Substitutions in a nanobody designed against TusA

Our target is the bacterial sulfurtransferase TusA: MSEFKTIDARNTFCPGPLMELITYMKQAAVGDTLELLSTDNGTASDVPEWIDKVGHEMISSEKVGEVWHMKVRKLK

Our starting nanobody, numbered sequentially along its chain, is: QVQLVESGGGLVQPGGSLRLSCAASGRGFEDYFINWVRQPPGKGLEWVSGIIPEDDFPVYADSVEGRFTIIRDNDKKMVYLQMTSLKTEDTAVYYCAKDDLYKPSGSYLFSSEGQGTQVTVSS

The predicted pose of the binder on its target:
């Protein structure tokens, strides 16, 4: 059974939000979905690039107000 | 434990280039998130760039993206910061640091006790 987790990094700045995502991704099971919340535009650029490089799935990336909502799935 | 020592700073003109070096000693270098931070005159620490250990994925602050390149050489236990298109705003003491980039308080912890390396961009 896959799980869903929301990581709230809205009070941090680069590279903090990306590092939190990486930490949670290491603990997640294959098939799990993680959501990262960040107000940092650099994070919104780096996350899709990192996800693609390491071979996970970028489900969505949407900016709602000032907050980026990035959903990813662990594939391996 | 890893120890980090910075070098390669100097005086350059705007638009110039400079390469900083971060020499590591000790064990486990390959496993650390290594970062460059800087302290401009009269200001606090500002994160510049980092390199993630697993895939050598580089990350950059907006102010330096496109101009700076971070490179890790695991064989030599070195991290470099190649700086190009330098601006007067890049003037700072540059430090390399491991792992402790972020704290809830927003403070950075340095793994290096060195003096850093001075970069001065001036015409």
């Amino acid at each position: 059974m896959s799980e869903f987790k929301t990581i709230d990094a809205r009070n941090t700045f680069c590279p903090g939000p990306l590092m939190e995502l990486i930490t949670y991704m290491k603990q997640a099971a294959v098939g799990d979905t993680l959501e990262l919340l960040s107000t940092d535009n650099g994070t919104a650029s780096d996350v899709p690039e990192w996800i693609d490089k390491v071979g996970h799935e970028m489900i969505s990336s949407e900016k709602v107000g000032e907050v980026w909502h990035m959903k990813v799935r662990k594939l391996k | 434990q890893v120890q980090l020592v910075e070098s390669g700073g100097g005086l350059v003109q705007p638009g110039g280039s400079l390469r900083l070096s971060c020499a590591a000693s000790g064990r486990g270098f390959e496993d650390y998130f290594i970062n460059w931070v800087r302290q401009p005159p009269g200001k606090g620490l500002e994160w510049v760039s980092g390199i993630i250990p697993e895939d050598d994925f580089p990350v950059y602050a907006d102010s330096v993206e496109g101009r700076f390149t971070i490179i890790r050489d695991n064989d030599k236990k070195m991290v470099y910061l190649q700086m190009t298109s330098l601006k007067t705003e890049d003037t700072a003491v540059y430090y390399c640091a491991k792992d402790d980039l972020y704290k809830p308080s927003g403070s950075y912890l340095f793994s290096s006790e060195g003096q850093g390396t001075q970069v001065t961009v001036s015409s």

Every structure here is computed, and every verdict rests on a prediction about the interface rather than on a measured affinity.

We begin with two substitutions in the nanobody, Phe57 to Arg and Tyr108 to Arg. Together they are predicted to impair binding. Each trades an aromatic ring for a long, positively charged side chain, the first in the CDR2 loop and the second in CDR3. Neither sequence can be placed reliably on TusA, so contacts cannot explain the difference. The starting design remains our parent, the best design so far.

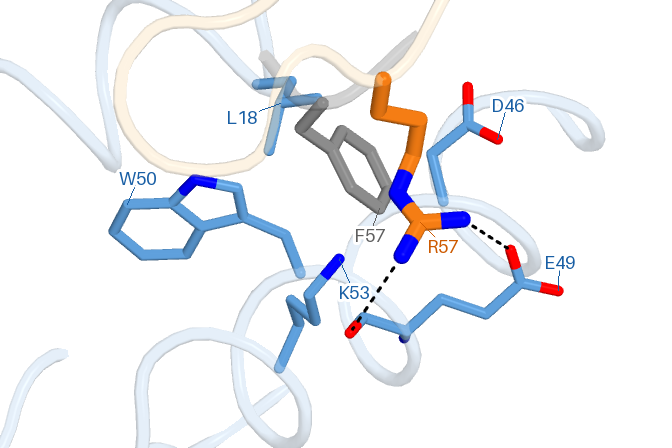
Binder Phe57 to Arg, with the old side chain gray, the new one orange, and target Leu18, Asp46, Glu49, Trp50 and Lys53 blue. Here and below, any dashes link polar atoms that lie close in one sampled model; only those that persist from model to model count as bonds in the text.

Next we pair Ile52 to Val with Phe57 to Arg, and predicted affinity is lower. Valine shortens a hydrophobic CDR2 side chain by one carbon. Again we have no trustworthy arrangement to inspect. Arg57 is common to both variants, which makes it a suspect, but neither tests it alone. We keep the parent.

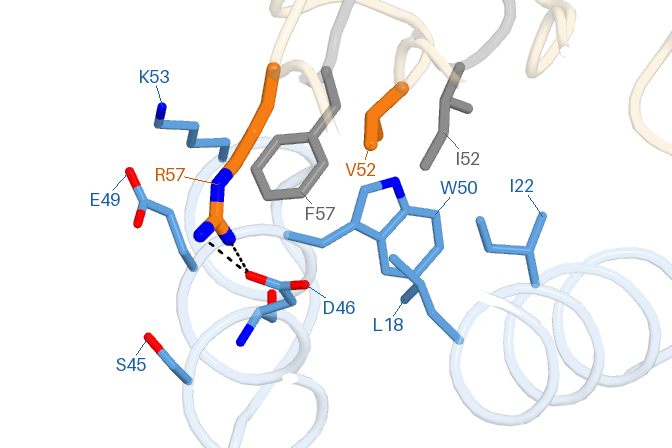
Binder Ile52 to Val and Phe57 to Arg, shown with target residues including Leu18, Ile22, Glu49 and Trp50.

Now take Asp55 to Tyr, also in CDR2. The modelled interaction gets stronger. The nanobody settles into a defined position, with Tyr55 resting against Lys53 and Val54 on a target helix. An aromatic ring can cover both a valine and the hydrocarbon stem of a lysine, which plausibly gives this particular sequence a foothold. This variant becomes the parent.

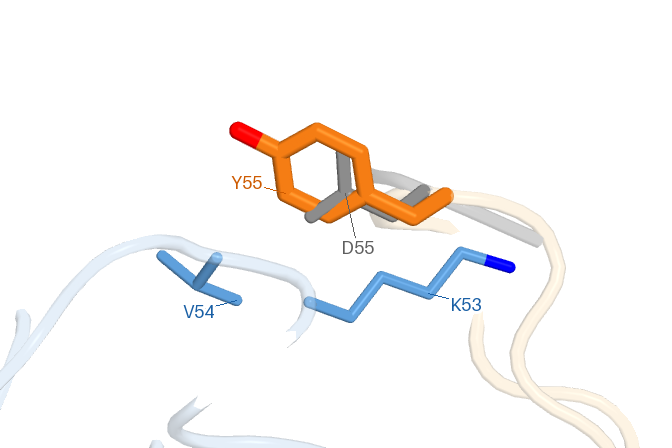
Binder Asp55 to Tyr, shown with target Lys53 and Val54.

In CDR3, Pro104 to Val together with Gly106 to Tyr leaves predicted affinity about the same. The proline only grazes target Glu20 and Thr23, and the glycine only grazes target Thr12. Neither replacement finds a lasting contact, so little seems to be lost or gained, and we carry neither forward.

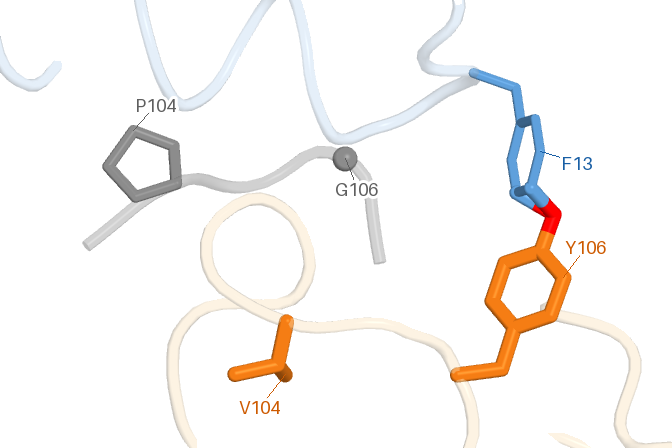
Binder Pro104 to Val and Gly106 to Tyr near target Phe13, with the old binder laid onto the new pose.

What about Phe110 to Ala? It is computed to be roughly neutral. In this parent the phenylalanine, late in CDR3, has no consistent partner on TusA, and the alanine has none either. That is probably why a whole ring can go without a clear cost. The parent keeps Phe110.

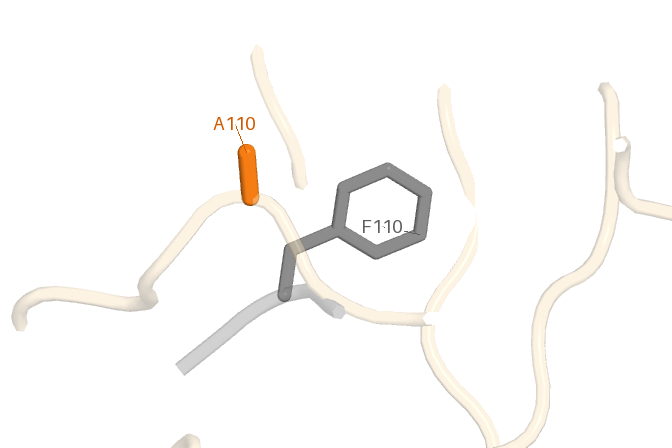
Binder Phe110 to Ala, with no target residue near enough to draw.

Asn35 to Glu is computed to be unfavorable. The asparagine sits just after CDR1 and brushes Pro15 in a target loop; with glutamate, the nanobody's placement becomes uncertain. Losing so faint a contact hardly explains this. Perhaps a longer, charged side chain is hard to accommodate beside a nonpolar proline. We stay with Asn35.

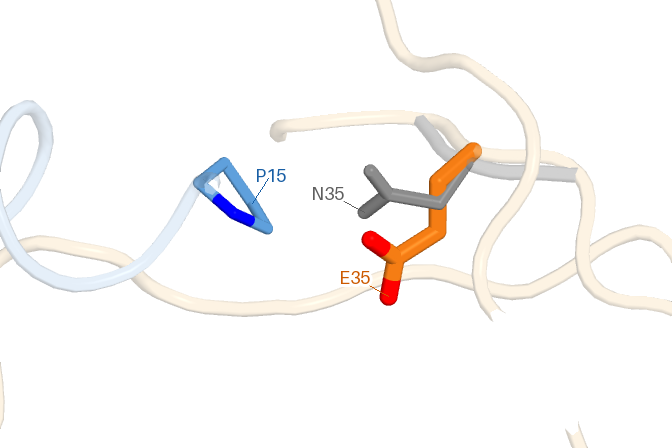
Binder Asn35 to Glu near target Pro15, with the variant laid onto the earlier design's pose.

The next variant combines Tyr55 to Asp with Leu101 to Thr, and the modelled interaction gets weaker. In the parent, Tyr55 lies against target Lys53 and Val54, while Leu101 in CDR3 meets target Met19 and has a backbone hydrogen bond with target Thr23. The variant has no dependable placement. Both substitutions remove nonpolar surface, so either could be responsible, and neither is kept.

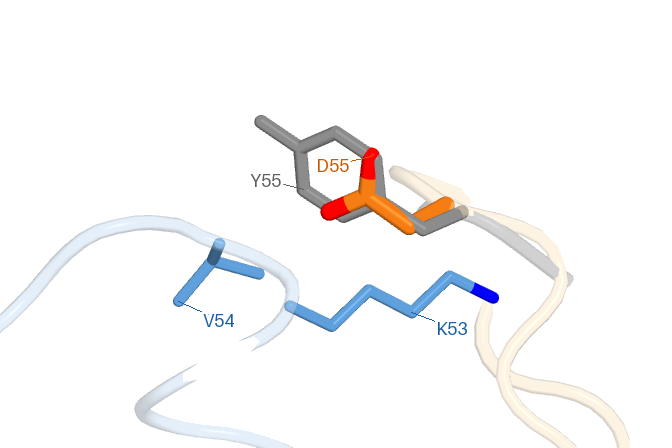
Binder Tyr55 to Asp, shown with target Lys53 and Val54.

With Leu101 to Tyr alone, predicted binding is essentially unchanged. The contacts do move. Where leucine engages target Met19 and Thr23, tyrosine leans on target Ile22 and Lys26 and has a backbone hydrogen bond with that lysine. It looks like an even trade along the same helix, and the parent retains leucine.

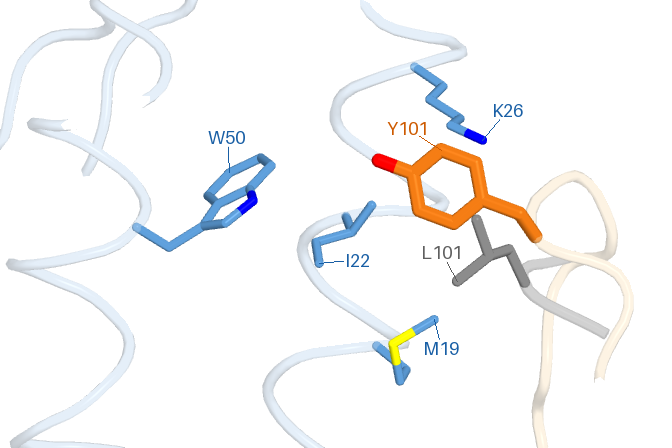
Binder Leu101 to Tyr among target Met19, Ile22, Lys26 and Trp50.

Pro104 to Asn makes no clear difference to predicted affinity. The proline's glancing contact with target Glu20 and Thr23 disappears, and the asparagine's amide finds no regular partner on TusA. Taken with the earlier valine, this suggests that the interface does not depend on proline's rigidity here. The parent stands.

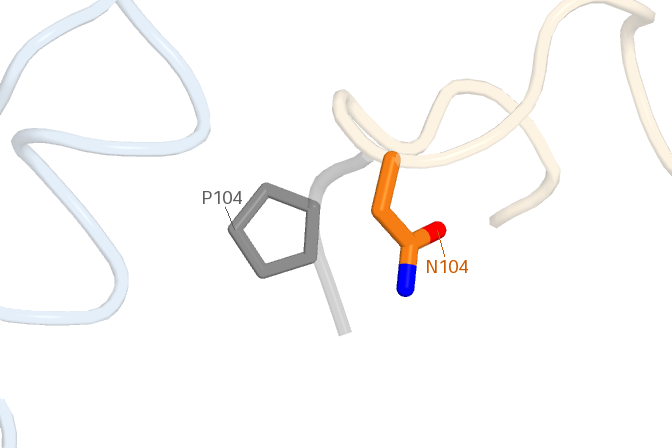
Binder Pro104 to Asn, with the old binder laid onto the new pose and no target residue in drawing range.

One residue along, we try Ser105 to Ala, and the modelled interaction holds about level. Serine just reaches target Thr12, whereas alanine sits against target Tyr24. A methyl group is a reasonable neighbor for an aromatic ring, but it may bury too little surface to matter. We keep serine.

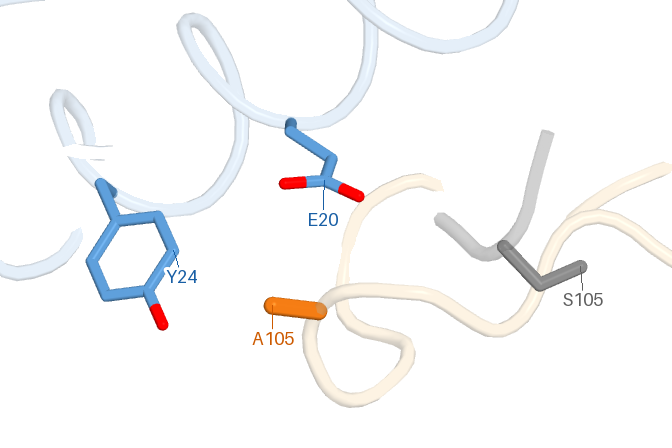
Binder Ser105 to Ala near target Glu20 and Tyr24, with the old binder laid onto the new pose.

Tyr55 to Asp with Phe110 to Leu is predicted to impair binding. The ring that covers target Lys53 and Val54 is gone, and the complex is no longer well defined. Since binder Phe110 makes no persistent contact in this parent and tolerates alanine, position 55 is the likelier cause, though this variant does not isolate it. Both substitutions are set aside.

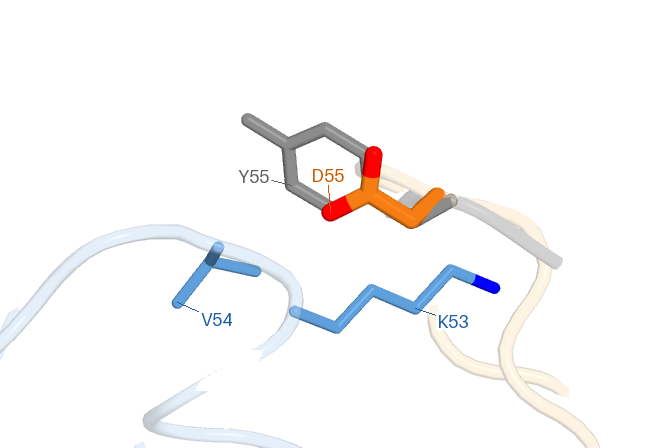
Binder Tyr55 to Asp beside target Lys53 and Val54.

With Phe57 to Val on its own, predicted affinity is lower. The phenylalanine spans target Leu18, Glu49 and Trp50, whereas the valine variant cannot be positioned with confidence. Valine is still hydrophobic, but it is probably too short to bridge the two helices. Both Arg57 variants also fit the idea that this patch favors an aromatic ring. Phe57 stays.

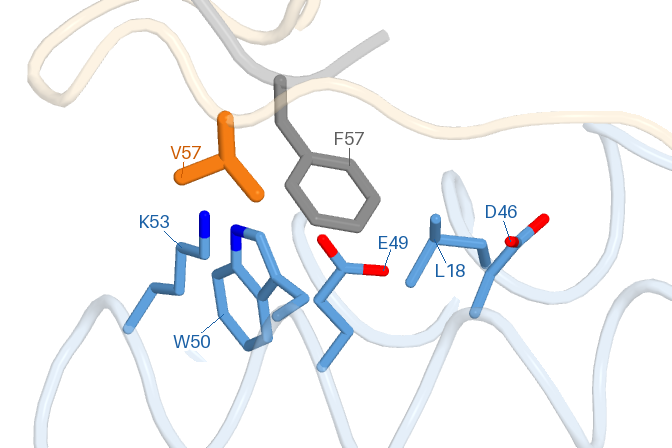
Binder Phe57 to Val, shown with target Leu18, Asp46, Glu49, Trp50 and Lys53.

Now consider Pro53 to Val in CDR2 with Leu109 to Tyr in CDR3. Predicted affinity is higher. Binder position 53 has no lasting target contact before or after, and position 109 goes from none to a light touch on target Cys14 and Pro15.

Elsewhere, binder Tyr55 gains a hydrogen bond to target Lys26 and contact with target Trp50, and binder Asp56 gains a backbone hydrogen bond with target Lys53. Meanwhile binder Ile52 leaves target Leu18. Removing a proline may let CDR2 settle differently, but we cannot divide the credit between the substitutions. Both go into the new parent.

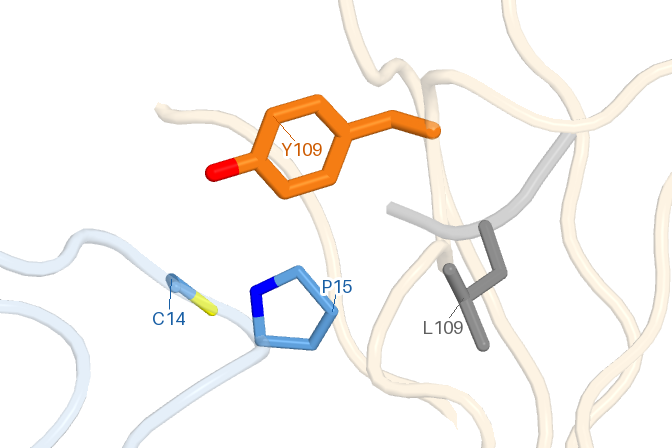
Binder Leu109 to Tyr near target Cys14 and Pro15, with the old binder laid onto the new pose.

On this parent we make Tyr55 to Asp, which is predicted to improve binding. Tyrosine's hydrogen bond to target Lys26 is lost, and aspartate replaces the ring's packing against target Trp50 with a hydrogen bond. The contact with target Val54 and the backbone hydrogen bond with target Lys53 both survive. Binder Leu101 also shifts from target Lys26 to Ile22.

Notice that this reverses the earlier preference for tyrosine. With Val53 and Tyr109 in the binder, the loop may sit where a short hydrogen-bond acceptor can reach the tryptophan, making the ring unnecessary. This variant becomes the parent.

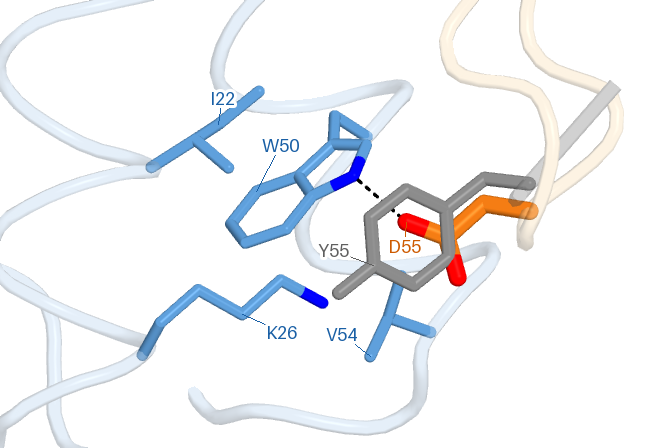
Binder Tyr55 to Asp among target Ile22, Lys26, Trp50 and Val54.

Pro58 to Gly together with Ser111 to Asp is computed to be about neutral. Neither binder position holds a contact with TusA, before or after. Binder Phe57 picks up target Lys53, perhaps because the adjacent glycine loosens the backbone, but without an evident benefit. We adopt neither substitution.

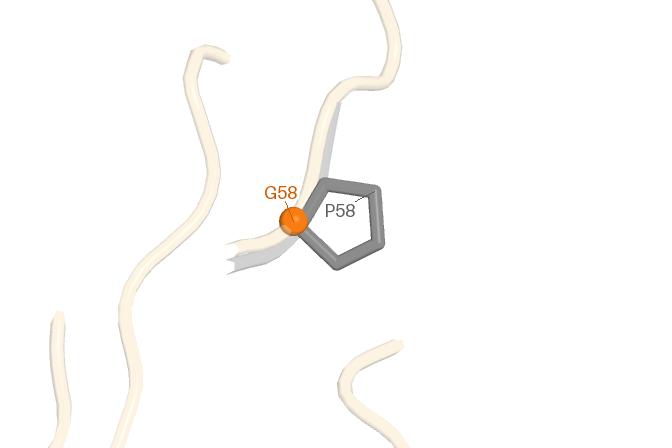
Binder Pro58 to Gly, with no target residue close enough to show.

Gly106 to His leaves the modelled interaction much as it was. Glycine skims target Glu20 and Tyr24, and histidine makes no sustained contact. As with tyrosine here, the added ring may simply face solvent. The parent keeps glycine.

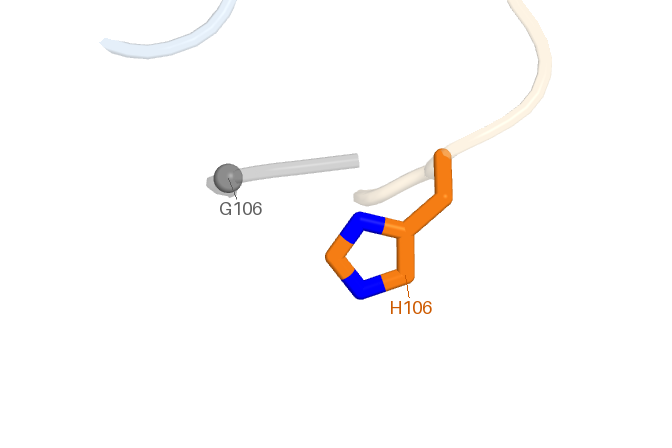
Binder Gly106 to His, with the old binder laid onto the new pose and no target residue near enough to draw.

Our best design overall is: QVQLVESGGGLVQPGGSLRLSCAASGRGFEDYFINWVRQPPGKGLEWVSGIIVEDDFPVYADSVEGRFTIIRDNDKKMVYLQMTSLKTEDTAVYYCAKDDLYKPSGSYYFSSEGQGTQVTVSS

It differs from the start only by Pro53 to Val and Leu109 to Tyr, since position 55 has returned to aspartate. Its predicted binding is far better, with moderate confidence in the modelled interface. Neither new side chain holds a firm target contact in this complex, so their effect is probably indirect.

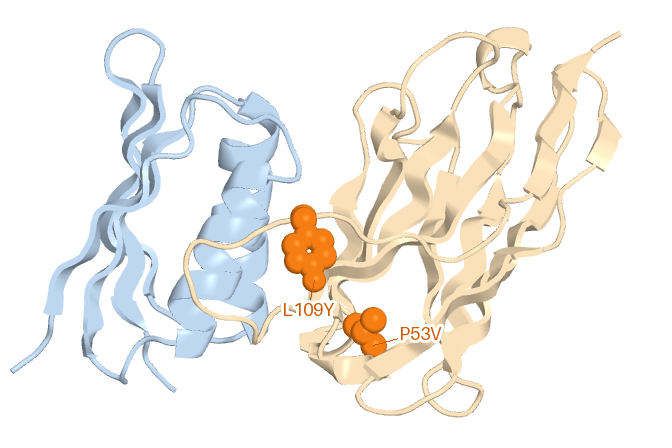
The whole final complex, with TusA pale blue, the nanobody pale orange, and the side chains from Pro53 to Val and Leu109 to Tyr as orange spheres.

So what does TusA want from a binder? The predictions favor aromatic and aliphatic side chains over its nonpolar surface. Binder Phe33, Trp47 and Phe110 gather around target Pro15, binder Phe33, Leu101 and Tyr108 cover target Met19, and binder Ile52 and Leu101 meet target Ile22. Much of this is read from the modelled structure rather than from single substitutions. The clearest case is binder position 57, where a large ring is favored against target Glu49 and Trp50.

Beside that ring, the predictions favor polar contacts from an acidic stretch of CDR2. Binder Glu54 forms a salt bridge with target Lys26, and binder Asp55 and Asp56 have backbone hydrogen bonds with target Lys53. At position 55, aspartate bonded to target Trp50 is preferred when the binder has Val53 and Tyr109, and tyrosine is preferred without that pair. Binder positions 104 to 106 tolerate the substitutions tried but offer no gain. The predictions argue against glutamate at binder position 35 and against exchanging the ring at 57 for a small side chain or, less certainly, a positively charged one.